The target is a carboxypeptidase regulatory-like domain-containing protein from Methylococcaceae: MKRIHLAVIFSAIFVAYPAFAEQTSITPQTQGDVTFVSGGIGINELSQMRALQSDYNLSLLFSVSGTGEYLSDVKVVIKDSNNTICLETVANGPMLFIKLKPGRYSFQVENGGSTRTGKVTVAGNKLSKLSFSLPE

The starting design is a 66-residue minibinder: SEVADELRLLRFDFNMLPEEAERRAIAERFAGKRDELRELAKSDDEVVREAARFVLGQMRRIEAKQ

Computed backbone of the complex, before any changes:
Amino acid sequence: MKRIHLAVIFSAIFVAYPAFAEQTSITPQTQGDVTFVSGGIGINELSQMRALQSDYNLSLLFSVSGTGEYLSDVKVVIKDSNNTICLETVANGPMLFIKLKPGRYSFQVENGGSTRTGKVTVAGNKLSKLSFSLPE
Amino acid sequence: SEVADELRLLRFDFNMLPEEAERRAIAERFAGKRDELRELAKSDDEVVREAARFVLGQMRRIEAKQ
Repeated sequence: MKRIHLAVIFSAIFVAYPAFAEQTSITPQTQGDVTFVSGGIGINELSQMRALQSDYNLSLLFSVSGTGEYLSDVKVVIKDSNNTICLETVANGPMLFIKLKPGRYSFQVENGGSTRTGKVTVAGNKLSKLSFSLPE
Repeated sequence: SEVADELRLLRFDFNMLPEEAERRAIAERFAGKRDELRELAKSDDEVVREAARFVLGQMRRIEAKQ
């Protein structure tokens, strides 16, 4: 029966494709009205993050102060001008891209026991790039 | 330099490995090279600089998980 034969072949192909994709893929996420993506843990993730950057208006990079080495698993809290949390996440990789409505925002980023804070004004079609250097 | 040349080749050498295997292969390839990598993380060559910062980050992740 041709349908049974094709189903078996497609199942084998799908197993191979997902295994390939799982090794290097990143997936945008949504929290409330905020869309974000984190990555840069693997060589292919660096390329994938660069390809996604134009879909976002805020770009954060986390590194070690003094050495410049990339940091991952940084906790990030972003609040709007009303002091309401609009994003609370752990950035899986050293890069975190965020799409926010235009406005003023405050940040708290944490790595281990070290905390940095900052503020940014996000414009509509203009990318804001921030770099956080944290001890340790 | 030889380390800088190796950094330029990372995408071709490791692009098909699972993340765990890639991380271990990078750590083995650049073992003992941390001081030179830290200098290359300040390079005027953006490709070399970003690769060095990435490699140092991978080595940090391995150390943190031990």

The site has two main parts. One is the target's G40–I41–G42 loop and the helix that follows, beginning with I43, N44, E45 and L46. The other runs from target S63 to S72 and includes the acidic E69 and aromatic Y70. The binder starts with helices 1 and 2 against the first part, helix 3 beside target T67, and helix 4 spanning both parts. Below, residues belong to the binder unless marked as the target's.

All structures and binding outcomes here come from computation, and none has been measured.

## Variant 1

M16→Y + R34→A + R53→Q is predicted to destabilize the complex severely compared with the starting design. Loop residue M16 and R34 in helix 3 only graze the target. R53 in helix 4, however, hydrogen-bonds to target S63 and the G68 backbone, and lies against target Y70. Shortening it is the likeliest cause, though the variant cannot be placed reliably and the edits are not separated.

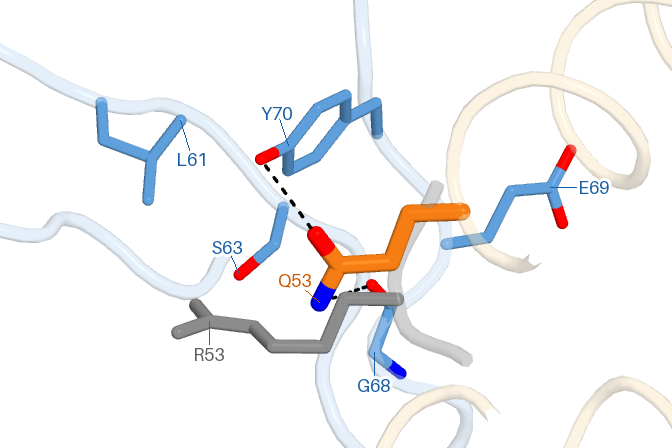
R53→Q near target S63, G68 and Y70, with the old side chain in gray, the new one in orange and target residues in blue. These views use one predicted model apiece and draw its polar contacts as dashes; the text follows the consensus of the predictions, so the two can differ.

## Variant 2

With P18→Q + E22→L + R38→E, predicted binding is much weaker, and no dependable binding mode emerges. Loop residue P18 has little contact to lose. E22 in helix 2 accepts a hydrogen bond from the target's I43 backbone, which a leucine side chain cannot do. R38 in helix 3 rests on target T67, and reversing its charge may be unwelcome so near target E69.

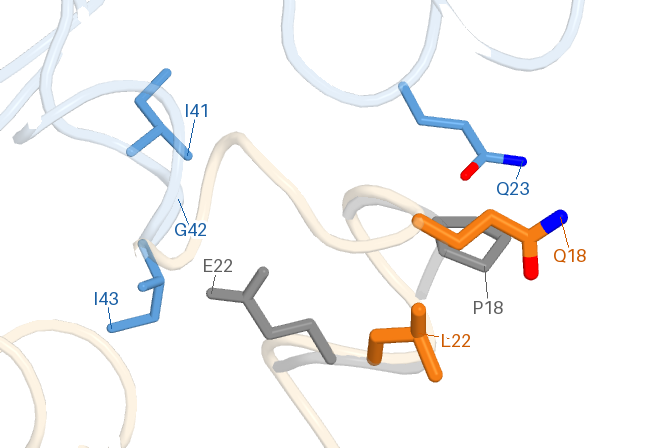
E22→L and P18→Q, laid onto the earlier pose, with target Q23, G42 and I43.

## Variant 3

L10→A + R38→E + R53→Q ranks far worse. L10 in helix 1 gives target I43 a hydrophobic partner, and alanine is probably too short to do the same. The other edits each recur from an earlier variant, which casts suspicion on both arginines without isolating either. The binder's position is again uncertain.

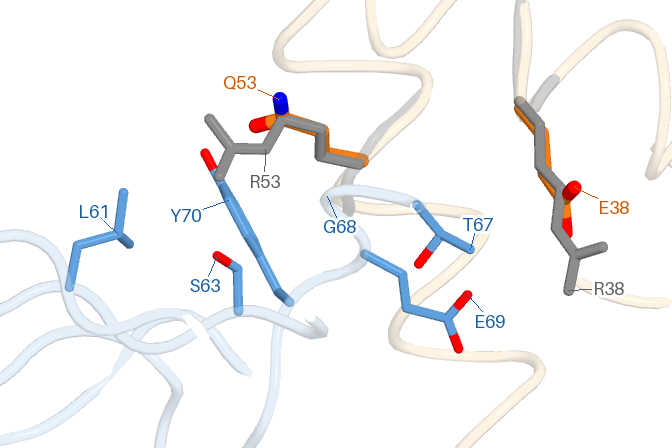
R53→Q and R38→E, laid onto the earlier pose, with target S63, T67, G68, E69 and Y70.

## Variant 4

R34→K + E50→Q + R60→W is expected to reduce affinity sharply. R34 and E50, in helices 3 and 4, are marginal contacts here. R60 in helix 4 forms a salt bridge with target E69 and lies against target V64, L71 and E136. Tryptophan offers bulk but no charge to this acidic patch, a plausible reason why the model finds no convincing arrangement.

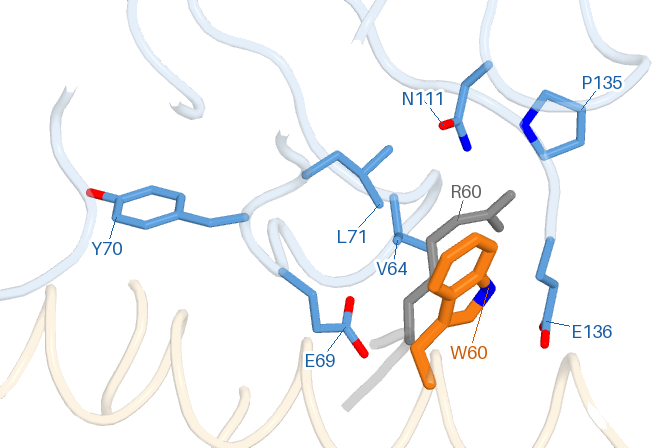
R60→W among target V64, E69, L71 and E136.

## Variant 5

F54→N is predicted to stabilize the complex greatly, and becomes the best design so far. In the middle of helix 4, phenylalanine sits against target G42, I43, L46 and Y70. Asparagine gives up the I43 and L46 contacts but hydrogen-bonds to the backbone of target G40 and G42. Glycines leave their backbone accessible, so a small polar amide seems to suit this spot better than a ring.

The binder also shifts. The L17 backbone and E22 gain hydrogen bonds to target N44, and Q58 meets target I41, while E19 leaves target I41 and R60 leaves target V64. A lone edit can thus reshape contacts well beyond its own position.

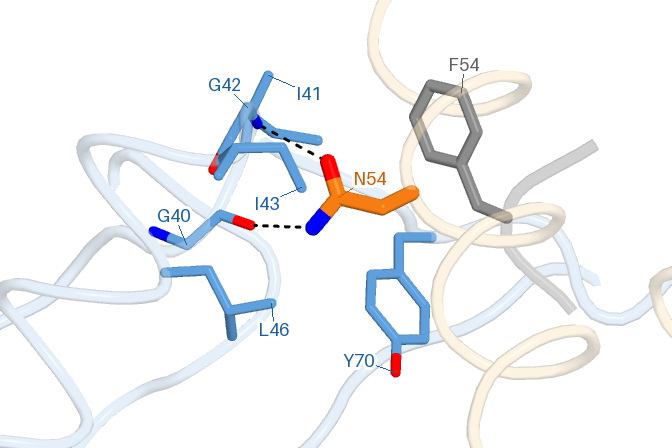
F54→N beside target G40, I41, G42, I43, L46 and Y70.

## Variant 6

R61→K is inferior by the score to the best design so far. This helix 4 arginine leans on target I41 and hydrogen-bonds to target S72 and the N92 backbone. Lysine keeps the N92 bond and gains a salt bridge with target D73, but loses I41 and S72. Charge alone is apparently not enough: arginine's broad, flat end can pack and donate hydrogen bonds at once.

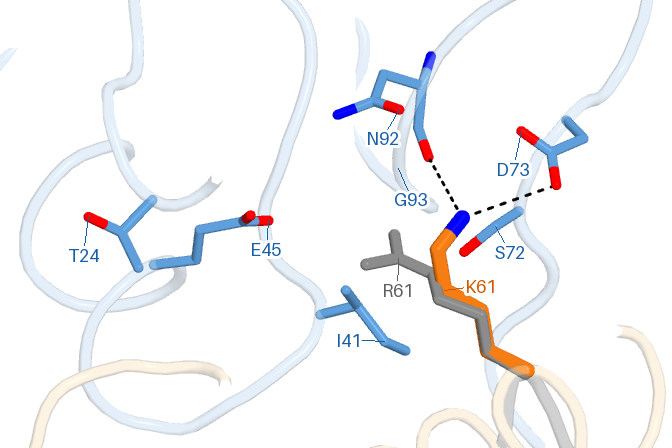
R61→K with target I41, S72, D73 and N92.

## Variant 7

R23→Q leaves predicted binding essentially unchanged. Neither side chain at this helix 2 position makes a lasting contact with the target in this pose, which fits the result. The best design so far keeps R23.

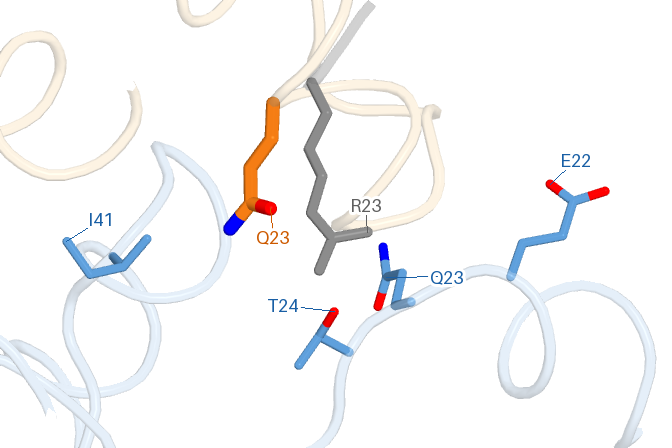
R23→Q near target Q23, T24 and I41.

## Variant 8

F14→S + E19→D + E20→A ranks about level with the best design so far and is not kept. Loop residue 14 loses only a faint contact with target N44. In helix 2, position 20 stays clear of the target, and D19 remains near the like charge of target E45. Elsewhere, R60 regains target V64, while hydrogen bonds from E22 to target N44 and R61 to target S72 disappear.

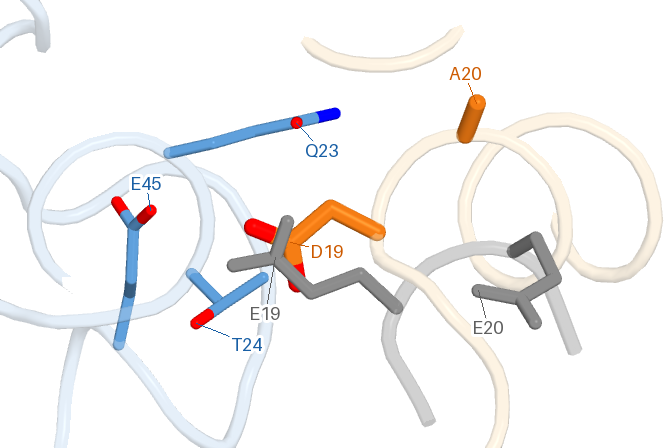
E19→D and E20→A, with the old binder laid onto the new pose, near target Q23, T24 and E45.

## Variant 9

For L17→W + R38→H + A41→L, predicted binding is far weaker. In the loop, W17 loses the backbone hydrogen bond to target N44. R38, which by now forms a salt bridge with target E69, becomes a mostly neutral histidine that only hydrogen-bonds to it. E22 also lets go of target N44, and E50 trades its salt bridge with target R50 for a hydrogen bond to target Y70. The closer fit of L41 in helix 3 against target T67 apparently cannot offset these losses.

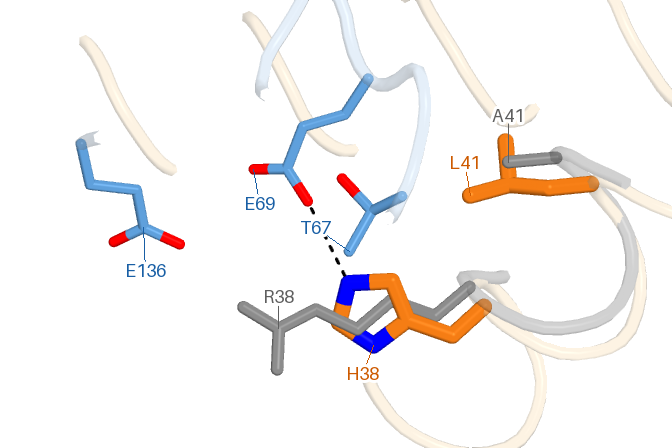
R38→H and A41→L beside target T67 and E69.

## Variant 10

L10→A + E19→A + L56→F is predicted to destabilize the complex strongly, leaving no trustworthy placement. Removing the E19 charge should, if anything, ease repulsion from target E45, so the leucines are the better suspects. Alanine trims the side chain that covers target I43, while phenylalanine puts a rigid ring where L56 in helix 4 meets target E69.

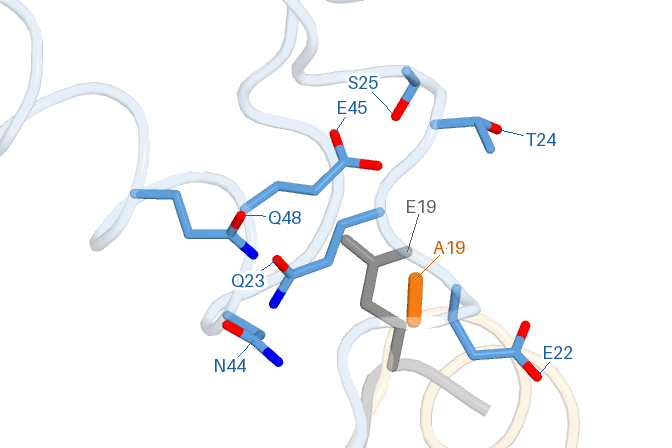
E19→A near target Q23, N44 and E45.

## Variant 11

E50→L + R53→E + K65→D ranks much worse. Leucine cannot keep the salt bridge from E50 to target R50, and glutamate cannot donate hydrogen bonds as R53 does at target S63 and G68. K65, near the end of helix 4, has no regular partner. The variant's structure is too uncertain to show which loss matters most.

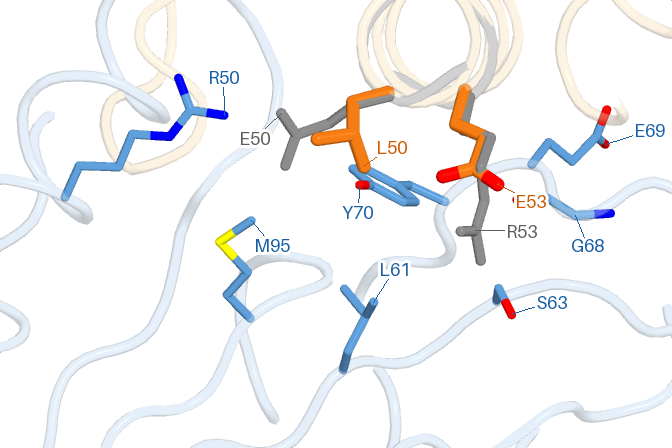
R53→E and E50→L, laid onto the earlier pose, with target R50, S63, G68 and Y70.

## Variant 12

R38→A + E50→Q + Q58→Y is expected to reduce affinity substantially. The first two edits remove the charges that pair with target E69 and target R50, respectively. The third puts a large ring on helix 4 where glutamine rests on target I41. Lost charge pairing, crowding or both could explain why the binder finds no clear position.

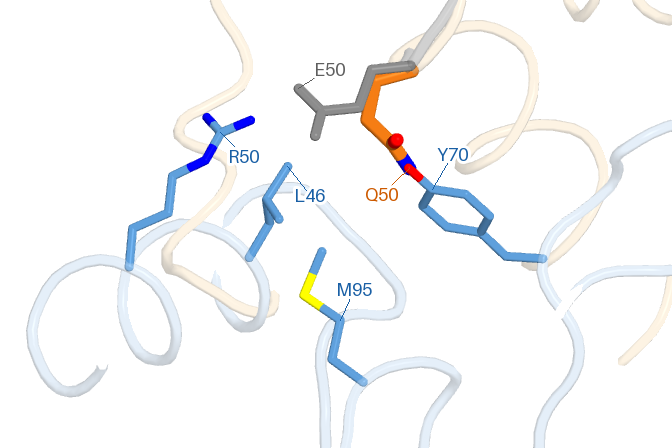
E50→Q, laid onto the earlier pose, with target L46, R50 and Y70.

## Variant 13

M16→K + E22→N + Q58→I is superior by the score and becomes the best design so far. I58 lies against target G42 as well as I41, a sensible setting for a compact hydrophobic side chain. R23 now engages too, contacting target I41, hydrogen-bonding to its backbone and forming a salt bridge with target E45. K16, like the methionine, makes no sustained contact.

There are costs. N22 loses glutamate's hydrogen bonds to target I43 and N44, L17 releases target N44, N54 leaves target I41, and R61 releases target S72. The gains evidently outweigh these, but no one edit can take the credit.

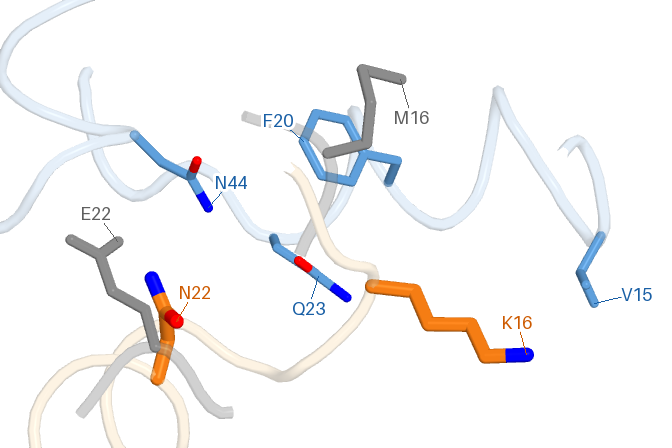
E22→N and M16→K, with the old binder laid onto the new pose, near target F20, Q23 and N44.

## Variant 14

Predicted binding is much weaker with F14→L + E20→D + G57→W, and the complex is poorly defined. Positions 14 and 20 have no persistent target contacts, and both tolerate edits in variant 8. G57 in helix 4 sits just off target I41, E69 and Y70. Tryptophan probably does not fit in that gap, so a residue with little contact may still matter by being small.

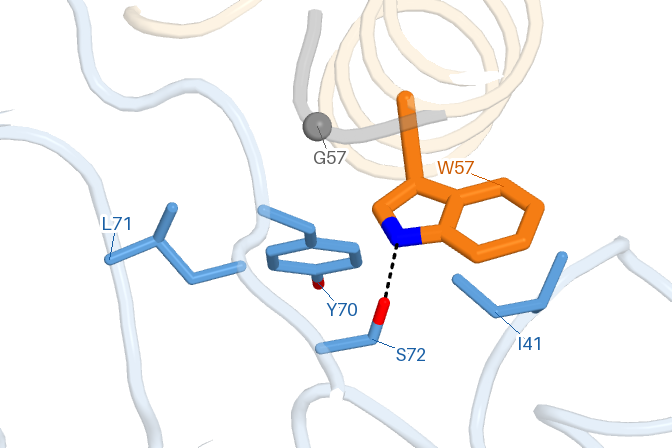
G57→W beside target I41, Y70, L71 and S72.

## Variant 15

K16→L + L17→M + R53→E ranks worse than the best design so far. The loop positions stay off the target before and after. E53 still lies against target G68 and Y70 and keeps the backbone-to-backbone hydrogen bond with Y70, but the bonds to target S63 and the G68 backbone are gone. This suggests that arginine's hydrogen-bonding tip adds something that packing alone does not supply.

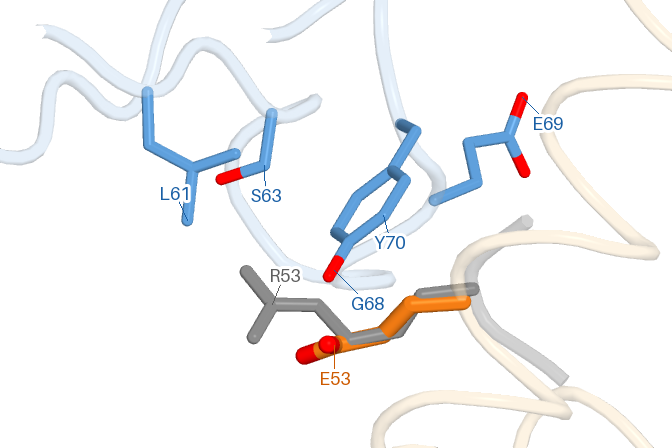
R53→E with target S63, G68, E69 and Y70.

## Variant 16

L17→I + R60→A + R61→H is far inferior by the score. Position 17 remains out of contact. R60 at this stage forms salt bridges with target E69 and E136 and lies against target V64 and L71, whereas alanine only brushes E69. H61 keeps target I41 but loses the hydrogen bond to the target's N92 backbone. Weakening these neighboring anchors together probably accounts for the drop.

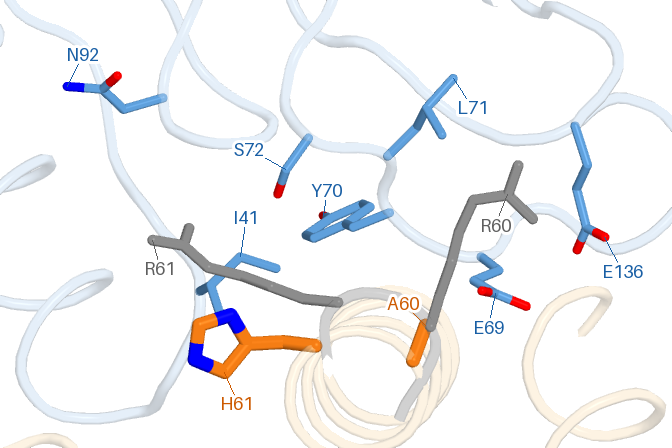
R60→A and R61→H with target I41, E69, L71, N92 and E136.

## Variant 17

F14→A + E19→D + N22→E is expected to enhance affinity, and becomes the best design so far. The restored E22 hydrogen-bonds to the backbone of target I43 and N44. Backbone NH groups at the start of a helix lack partners within it, making them a natural fit for a carboxylate. D19 trades a bond to the target's E45 backbone for one to target N44 and touches target Q23, though it remains near the E45 charge.

A14 lightly touches the target helix, and the N15 and L17 backbones both bond to target N44 again. E19→D is also part of the neutral variant 8, so any benefit from it may depend on the surrounding residues.

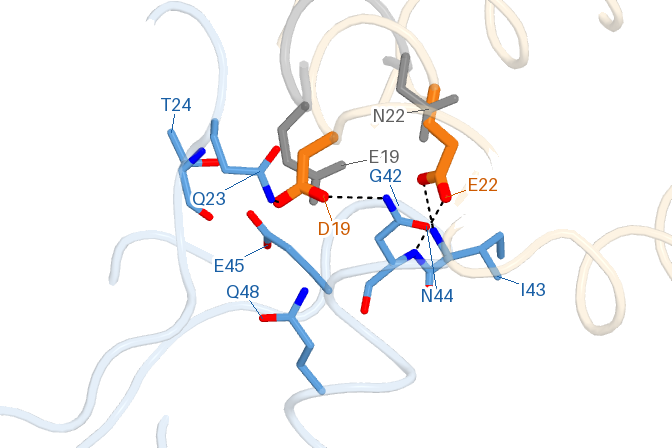
E19→D and N22→E with target Q23, I43, N44 and E45.

## Variant 18

N15→T + N54→Y + L56→R is predicted to destabilize the complex heavily, with no credible binding mode. Tyrosine replaces the amide that bonds to the backbone of target G40 and G42 with a ring, roughly undoing variant 5. That is the leading explanation, but threonine could also disturb the loop at target N44, and arginine alters the leucine contact with target E69.

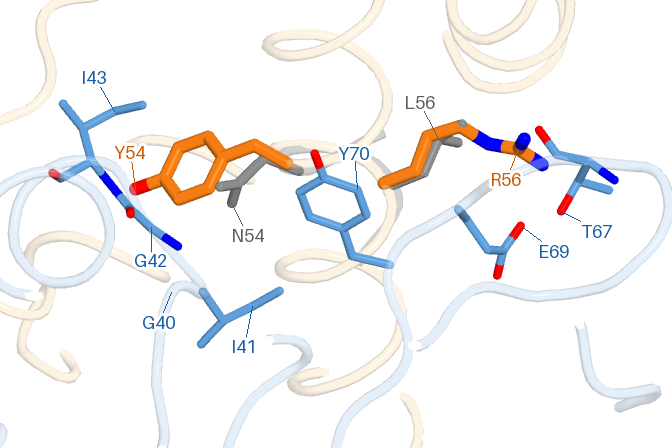
N54→Y and L56→R, laid onto the earlier pose, with target G40, G42, E69 and Y70.

## Variant 19

E20→A makes no appreciable difference to predicted binding and is not kept. Glutamate has no stable target contact here, and alanine merely skims target E22. R23 loses its hydrogen bond to the target's I41 backbone, at no evident cost.

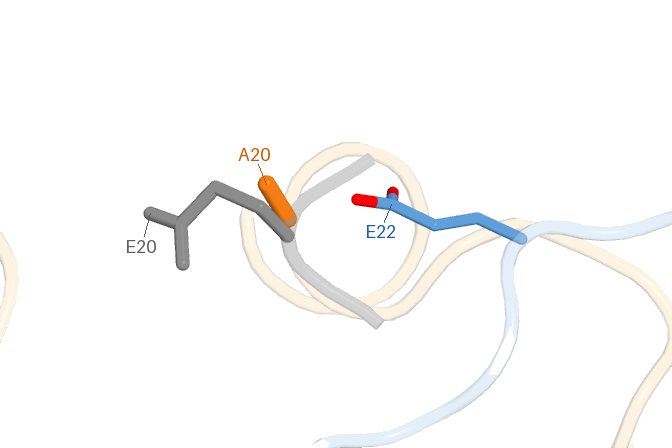
E20→A near target E22.

## The resulting design

The best design overall is variant 17: SEVADELRLLRFDANKLPDEAERRAIAERFAGKRDELRELAKSDDEVVREAARNVLGIMRRIEAKQ

It carries F14→A + M16→K + E19→D + F54→N + Q58→I, with position 22 back at its original glutamate. It ranks far better than the starting design, and its interface is predicted with confidence.

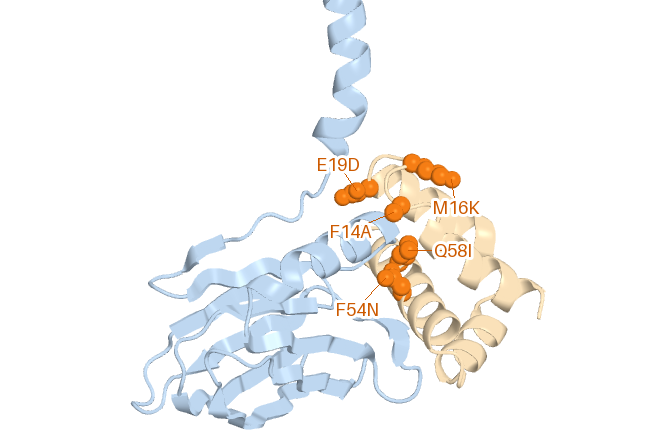
The final complex, with the target in pale blue, the binder in pale orange and the side chains that differ from the start as orange spheres.

## What this target wants

The predictions favor a binder that hydrogen-bonds to the target's exposed backbone from G40 to N44. The clearest case is a small polar amide at position 54, where asparagine far outranks phenylalanine. Glutamate at 22 suits the start of the target helix, although variant 13 advances without it. D19 and the loop backbone at 15 and 17 engage target N44. Modest hydrophobic side chains flank these bonds, with L10 on target I43 and I58 on target G42.

Along the target's S63–S72 stretch, the predictions favor arginines: R53 for hydrogen bonds to target S63 and G68, and R38 and R60 for the acidic patch around target E69, where L56 also rests. R61 reaches target I41 and N92, and lysine is a poorer substitute. Salt bridges from R23 to target E45 and from E50 to target R50 complete the interface, while position 20 tolerates alanine.

The changes to avoid are removing or reversing the charges at 38, 50, 53 and 60, shrinking L10, and placing aromatic rings at 54, 56, 57 or 58. Apart from the results at 54 and 61, these preferences are inferred from contacts and combined edits, so they are less certain.